# Fitting a Nanobody to the Helix and Strands of a DUF4242 Protein

The site on this DUF4242 domain-containing protein from Gammaproteobacteria posed a problem of mixed chemistry. Helix and strand together presented aliphatic, aromatic and charged side chains alongside polar backbone groups, and a binder had to make up for the water it displaced from each.

Target sequence: MSYLVMERTFDEPMLDADLARMGERLGPCLQDHSVQWLRSYLSSDRRRMICTFQAPDAEAVRMAYRTAGYPFERVWQAMVLPTDAGLAPPTS

Starting nanobody (VHH): QVQLVESGGGSVQAGGSLRLSCAASGRTFSNKNMAWFRQAPGKERENVAVITANLGDTYYAESVKGRFTISRDNAKNTVYLQMNSLKPEDTAVYYCAAAKYNFPGLYYSENYAYWGQGTQVTVSS

The predicted pose of the binder on its target:
């Protein structure tokens, strides 16, 4: 599982009812693609949104949005800062 | 089939405390955002507090911030609402709810598919 960042912009301010409707449409698609919503940031003017997820890869996030019929600007893989102390994965 | 059962309601004097519990049966306890709502007579149902499934982030209505605390015990499939410094305006039926899907829009009752029957909280002056 990786951390993913999704960027969106909206032509009109995203209202709370629009967020609720988006959740109803997107929710099953996120679940079907093993995409777990973590946290979102909506700009004060409600026209830009950053969503963060854990998912197998960025394509899982893209497919969930496409299946639900929602656009997106970019999806990219991220690391959380601060990072761990740089330990290598254990070998077995 | 998912059932949510609230308990812990009752009558208390202003300034007192109550702890509400919401026991889940079935599959609601796994990785769902959970919330408390309340409805006072003649008013619309309003969100009181939310706890998210994955990060455990908490959100509170401004009217209860600093006085109420939502928490979750996954081993017991239970969500709690600790209500301190109670005021007469907190008098309402309190409902536990579980999200349809985990996504933003946490304050809207339409995002919640599963609801308890409610428990009455009455705060006397």
């Amino acid at each position: 599982m990786s951390y993913l960042v999704m960027e969106r912009t909206f032509d009109e301010p995203m209202l709370d009812a629009d967020l609720a409707r988006m959740g109803e449409r997107l929710g099953p698609c996120l679940q079907d693609h093993s995409v777990q919503w973590l946290r979102s940031y909506l700009s004060s003017d409600r026209r830009r949104m950053i969503c963060t997820f854990q998912a197998p890869d960025a394509e899982a996030v893209r497919m969930a949005y496409r299946t639900a019929g929602y656009p997106f600007e970019r999806v990219w893989q991220a690391m959380v800062l601060p990072t761990d102390a740089g330990l290598a994965p254990p070998t077995s | 089939q998912v059932q949510l059962v609230e308990s812990g309601g009752g009558s208390v004097q202003a300034g007192g405390s109550l702890r509400l519990s919401c026991a889940a049966s079935g599959r609601t306890f796994s990785n769902k955002n959970m919330a408390w709502f309340r409805q006072a007579p003649g008013k619309e149902r309003e969100n009181v507090a939310v706890i998210t499934a994955n990060l455990g982030d908490t959100y509170y209505a401004e009217s209860v911030k600093g006085r109420f605390t939502i928490s979750r015990d996954n081993a017991k499939n239970t969500v709690y609402l600790q209500m301190n410094s109670l005021k007469p305006e907190d008098t309402a039926v309190y409902y536990c709810a579980a999200a349809k899907y985990n996504f933003p829009g946490l304050y809207y009752s339409e995002n919640y598919a599963y609801w308890g029957q409610g428990t009455q909280v009455t705060v006397s002056s």

Every structure and binding verdict here was predicted by computation, not measured. Residues were numbered sequentially along each chain, without an antibody scheme. Each variant was made from, and compared with, the best design so far, called the baseline.

## Pro104Leu

Replacing Pro104 in CDR3 with leucine made the nanobody more likely to bind, by the model. Proline had rested against target Trp37; leucine kept that contact and also reached target Leu19, probably covering more nonpolar surface. Binder Phe103 gained target Cys51, while binder Thr52 lost Trp37. Leu104 entered the baseline.

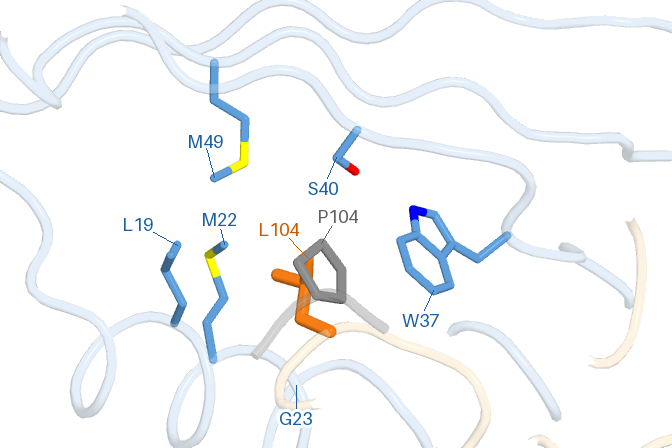
Pro104Leu near target Leu19, Met22 and Trp37, with the old side chain gray, the new one orange and target residues blue. Throughout, dashed lines are the polar contacts of just the one model drawn; the discussion ignores those that don't recur across predictions.

## Asp57Phe and Leu106Pro

Asp57Phe in CDR2, combined with Leu106Pro in CDR3, made predicted binding far less likely. Asp57 had formed a salt bridge with target Arg39, and Leu106 had lain against target Trp37. The variant could not be placed reliably. Either the lost charge pair or proline's constraint on the loop could have been responsible.

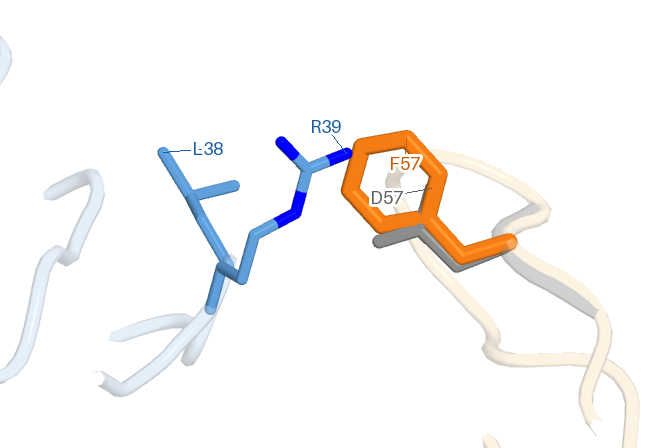
Asp57Phe beside target Leu38 and Arg39, with the variant laid onto the baseline's pose.

## Leu104Arg

With Leu104Arg in CDR3, the model judged binding far less likely. Leucine had touched target Leu19 and Trp37, whereas the arginine variant found no dependable arrangement on the target. These hydrophobic neighbors presumably offered little compensation for stripping water from a charged group.

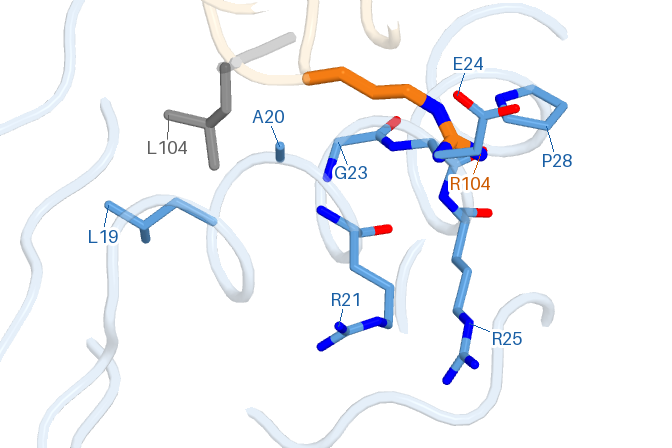
Leu104Arg superimposed on the baseline's pose, near target Leu19, Gly23 and Glu24.

## Lys100Thr

The CDR3 replacement Lys100Thr left the modelled likelihood of binding about the same. Lysine had made a salt bridge with target Glu24, while threonine only grazed target Gln31. The bridge apparently contributed little, as is common where water competes for both charges. The baseline kept lysine.

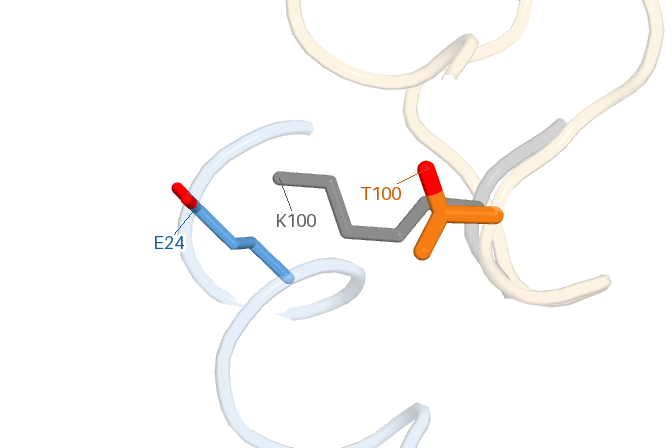
Lys100Thr shown with target Glu24.

## Leu104Phe

The variant carrying Leu104Phe in CDR3 was less likely to bind, by the model. Phenylalanine retained target Leu19 and Trp37 and added Met22, Ser40 and Met49. However, binder Phe103 lost target Cys51, and the salt bridge from binder Lys100 opened. The ring may have been bulky enough to disturb its neighbors, so that wider contact brought a poorer fit.

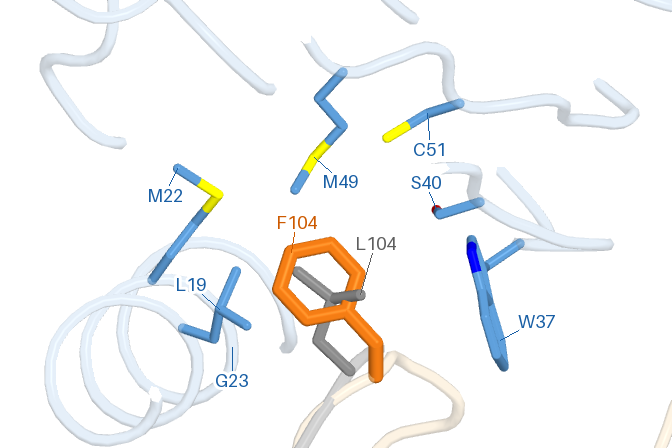
Leu104Phe among target Leu19, Met22, Trp37, Ser40 and Met49.

## Phe103Leu

Predicted binding became far less likely with Phe103Leu in CDR3. The ring had spanned target Gly23, Leu26 and Leu30 on the helix and Trp37, Cys51 and Phe53 on the strands. Leucine picked up target Gly27 but lost Cys51 and Phe53, suggesting that it left a hydrophobic pocket partly empty. Binder Leu104 also traded target Leu19 for Met49.

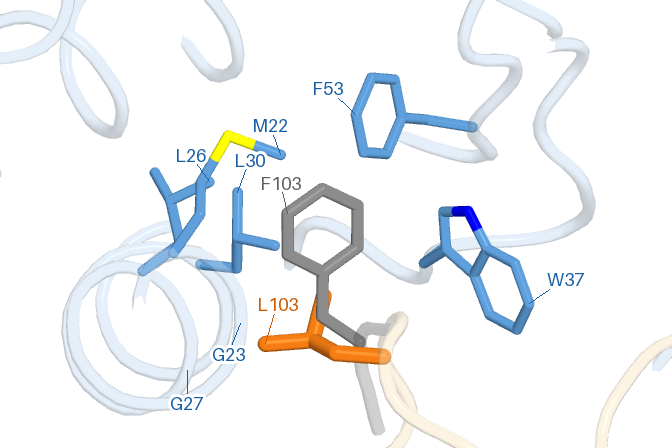
Phe103Leu surrounded by target Gly23, Leu26, Leu30, Trp37 and Phe53.

## Leu55Ile and Gly105Asp

Together, Leu55Ile in CDR2 and Gly105Asp in CDR3 gave a variant predicted to be far less likely to bind. Leu55 had leaned on target Leu38 and Arg39, and Gly105 had just brushed target Ala20. No trustworthy complex emerged, and this variant alone could not separate altered branching from added charge.

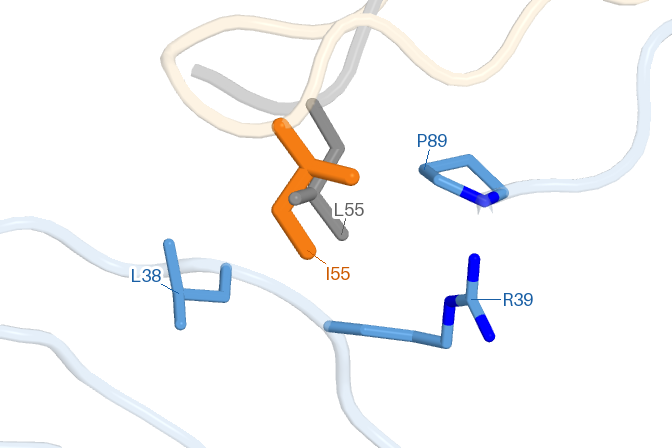
Leu55Ile beside target Leu38, Arg39 and Pro89.

## Gly105Asp

On its own, Gly105Asp left the nanobody far less likely to bind in the model. Aspartate pressed against target Ala20, which glycine had scarcely met, and binder Leu104 lost target Leu19. A carboxylate may have been unwelcome beside a methyl group, or the loop may have needed glycine's flexibility. This replacement could account for the preceding result, leaving the effect of Leu55Ile unknown.

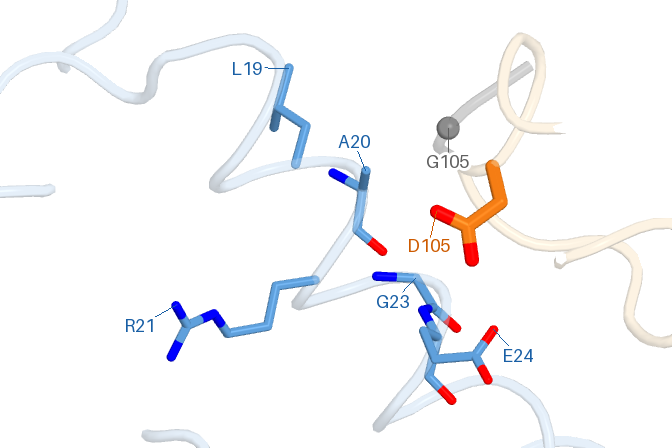
Gly105Asp near target Leu19, Ala20 and Glu24.

## Phe103Leu and Tyr108Thr

Pairing Phe103Leu with Tyr108Thr in CDR3 lowered the computed likelihood of binding. Leu103 again fell short of target Cys51 and Phe53, and Thr108 only skimmed target Ala20, where tyrosine had rested. Binder Thr52 gained target Trp37, binder Leu104 gained target Met49, and binder Lys100 lost its salt bridge. The setback was smaller than with Phe103Leu alone, for reasons the contacts did not settle.

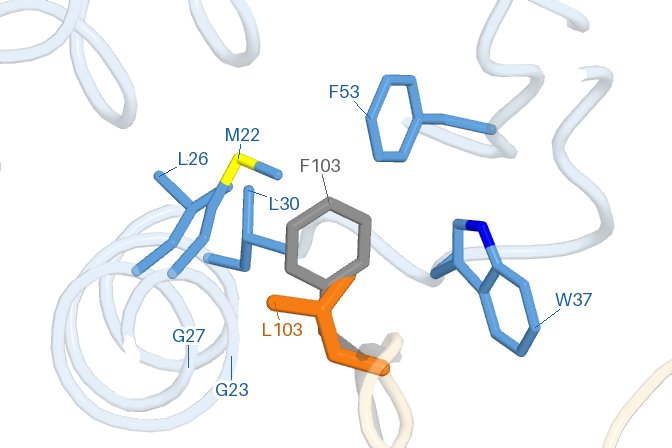
Phe103Leu with target Leu26, Leu30, Trp37 and Phe53.

## Tyr108Phe

The model found the CDR3 variant Tyr108Phe more likely to bind. In the baseline, tyrosine had engaged only target Ala20, whereas phenylalanine lay along Asp16, Ala17 and Ala20. Removing the hydroxyl plausibly let the ring settle more fully against the helix. Binder Lys100 lost its bridge to target Glu24, which again seemed dispensable. Phe108 was carried forward with Leu104.

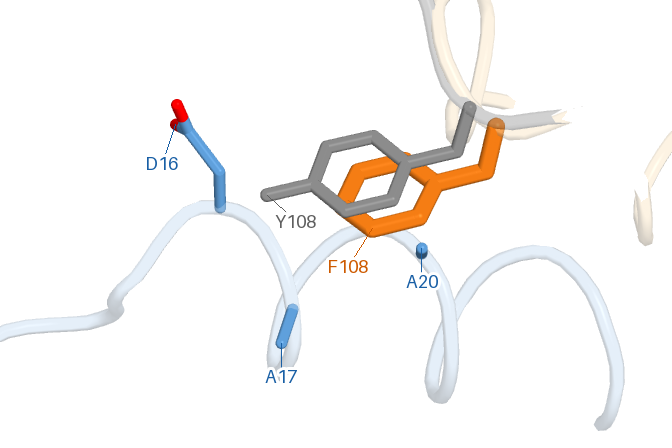
Tyr108Phe alongside target Asp16, Ala17 and Ala20.

## Asn54Val

After Asn54Val in CDR2, predicted binding was about as likely as before. Valine preserved the contact with target Leu38 but gave up asparagine's hydrogen bond to the backbone of target Trp37. That bond may have only just repaid the cost of dehydrating the amide. Asparagine stayed in the baseline.

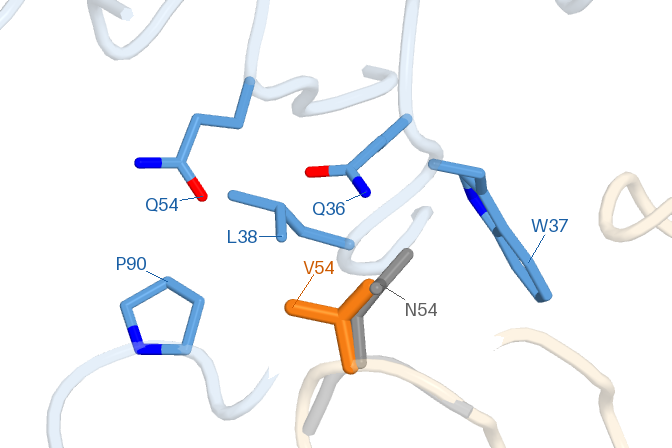
Asn54Val next to target Gln36, Trp37 and Leu38.

## Phe103Trp and Asn111Met

Two CDR3 replacements, Phe103Trp and Asn111Met, jointly made binding more likely, by the model. Tryptophan kept most of phenylalanine's partners, exchanged target Cys51 for Met22, and hydrogen-bonded to the backbone of target Leu19, as an indole can and a phenyl ring cannot. Met111 reached target Ala20, whereas asparagine had held no lasting contact. Binder Leu104 gained target Ser40, and binder Leu106 lost target Trp37. Both replacements joined the baseline, although neither could be credited separately.

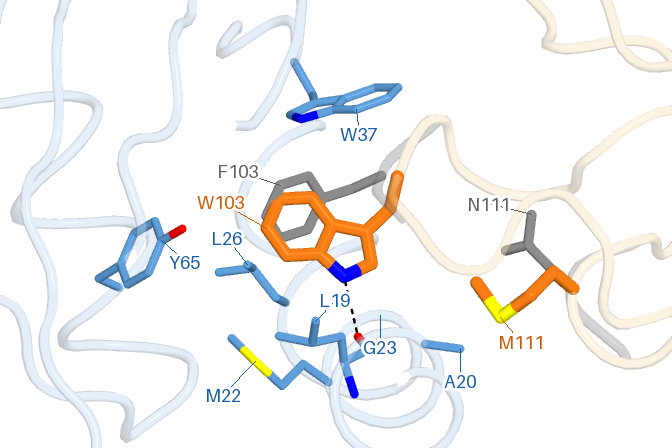
Phe103Trp and Asn111Met with target Leu19, Ala20, Met22 and Trp37.

## Leu55Asp

Leu55Asp in CDR2 sharply reduced the predicted likelihood of binding. Leucine had fitted against target Leu38 and Arg39, but aspartate hardly met Arg39 despite their opposite charges. The hydrogen bond from binder Asn54 moved from the backbone of target Trp37 to that of Leu38, and binder Leu104 lost target Leu19. Nonpolar packing appeared to matter more here than complementary charge.

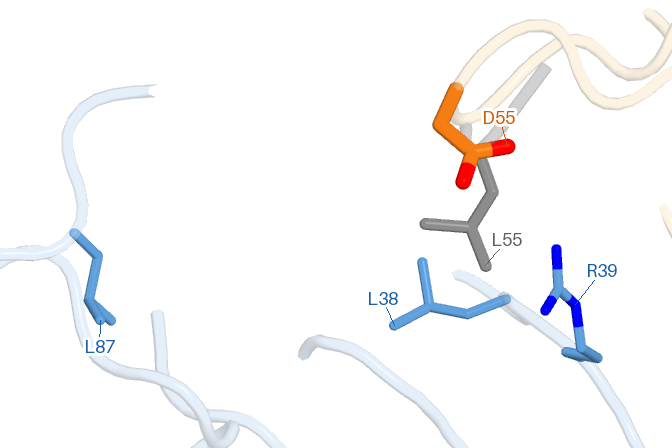
Leu55Asp near target Leu38, Arg39 and Leu87.

## Tyr101Leu

A nanobody bearing Tyr101Leu in CDR3 was far less likely to bind, according to the model. Tyrosine had covered target Gly27 and Pro28; leucine kept only Gly27, and binder Trp103 lost target Met22. Glycine and proline offer a shallow surface that probably suited a flat ring better than a branched chain.

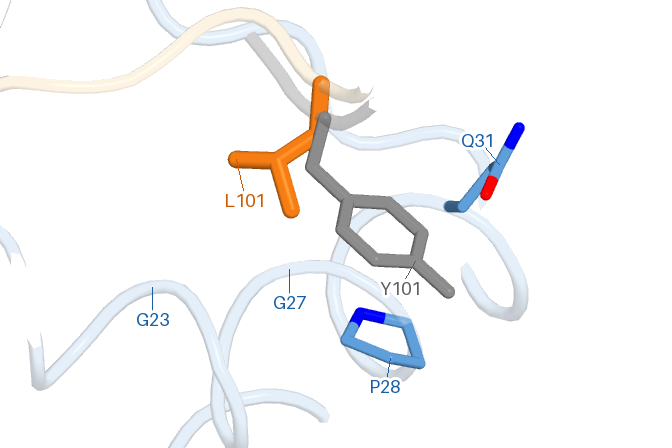
Tyr101Leu beside target Gly27, Pro28 and Gln31.

## Trp103Met

By the model, Trp103Met in CDR3 made binding less likely. Methionine retained target Gly23, Leu30 and Trp37 but lost Met22, Leu26, Phe53 and the hydrogen bond to Leu19. New contacts from binder Leu104 to target Met49, and from binder Met111 to target Gly23 and Glu24, did not compensate. Like leucine, methionine seemed too small for the pocket.

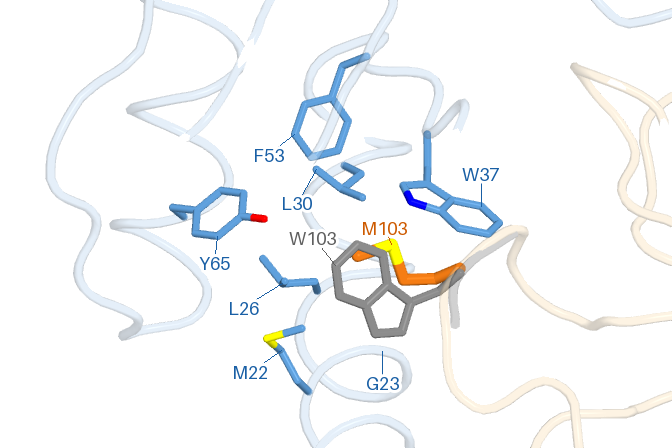
Trp103Met among target Met22, Leu26, Leu30, Trp37 and Phe53.

## Asn102Phe and Trp103Met

Combining Asn102Phe with Trp103Met in CDR3 made modelled binding far less likely. Asn102 had made only glancing contact with target Trp37, while Trp103 had occupied the pocket. The variant had no reliable placement. Because the decline exceeded that of Trp103Met alone, Phe102 probably added harm in this setting, perhaps by distorting the loop.

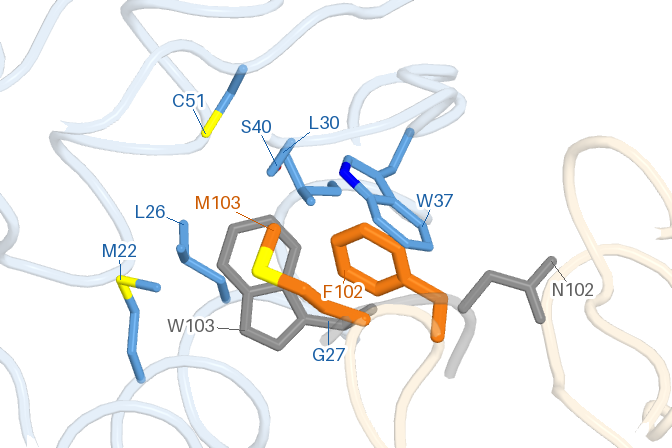
Asn102Phe and Trp103Met with target Leu26, Leu30, Trp37 and Cys51.

## Leu55Asn

With Leu55Asn in CDR2, the nanobody was predicted to be far less likely to bind. Asparagine exchanged leucine's packing against target Leu38 and Arg39 for a hydrogen bond to the Leu38 backbone, and binder Leu106 regained target Trp37. Since a neutral amide also fared badly, lost hydrophobic contact seemed a better explanation than charge for both polar replacements.

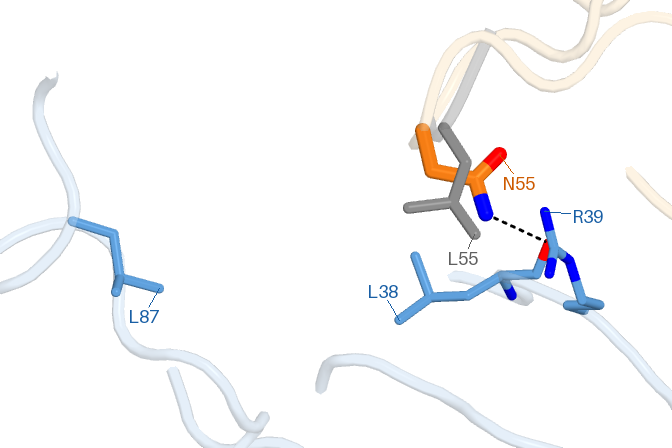
Leu55Asn beside target Leu38, Arg39 and Leu87.

## The resulting design and the target's preferences

The best design combined Pro104Leu, Tyr108Phe, Phe103Trp and Asn111Met. By the model, it was far more likely to bind than the starting nanobody, and its interface was predicted with confidence.

Final sequence: QVQLVESGGGSVQAGGSLRLSCAASGRTFSNKNMAWFRQAPGKERENVAVITANLGDTYYAESVKGRFTISRDNAKNTVYLQMNSLKPEDTAVYYCAAAKYNWLGLYFSEMYAYWGQGTQVTVSS

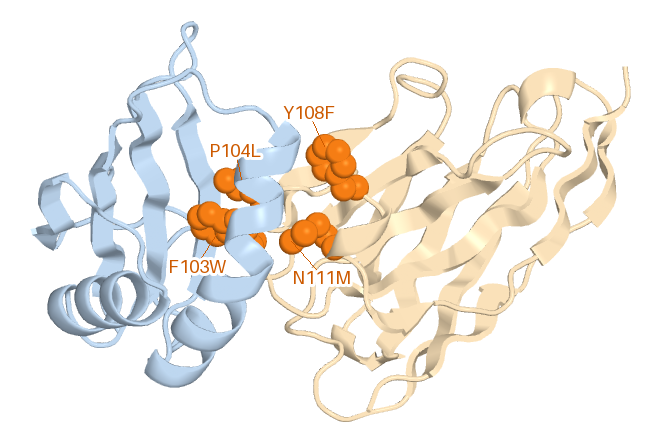
The whole final complex, with the target pale blue, the binder pale orange and the side chains that differ from the start as orange spheres.

The predictions favored a largely hydrophobic CDR3 with carefully matched shapes. Binder position 103 called for a large aromatic group between the target's helix and strands, with tryptophan also supplying a hydrogen bond to the backbone. Position 104 suited the medium aliphatic chain of leucine. Along the target helix, the preferred binder residues were tyrosine at 101, glycine at 105 and phenylalanine at 108, while methionine at 111 was supported only jointly with Trp103.

On the target's strands, the predictions favored a nonpolar residue at binder position 55, against target Leu38 and Arg39. Binder Asp57 paired with Arg39, and binder Tyr107 hydrogen-bonded to target Asp16, though neither was tested alone. The polar contacts of binder Asn54 and Lys100 could be surrendered with little predicted effect.

The predictions argued against smaller, nonaromatic side chains at binder positions 101 and 103, arginine or phenylalanine at 104, aspartate at 105 and polar residues at 55. Extra contacts or a new hydrogen bond did not make up for the loss of close nonpolar fit.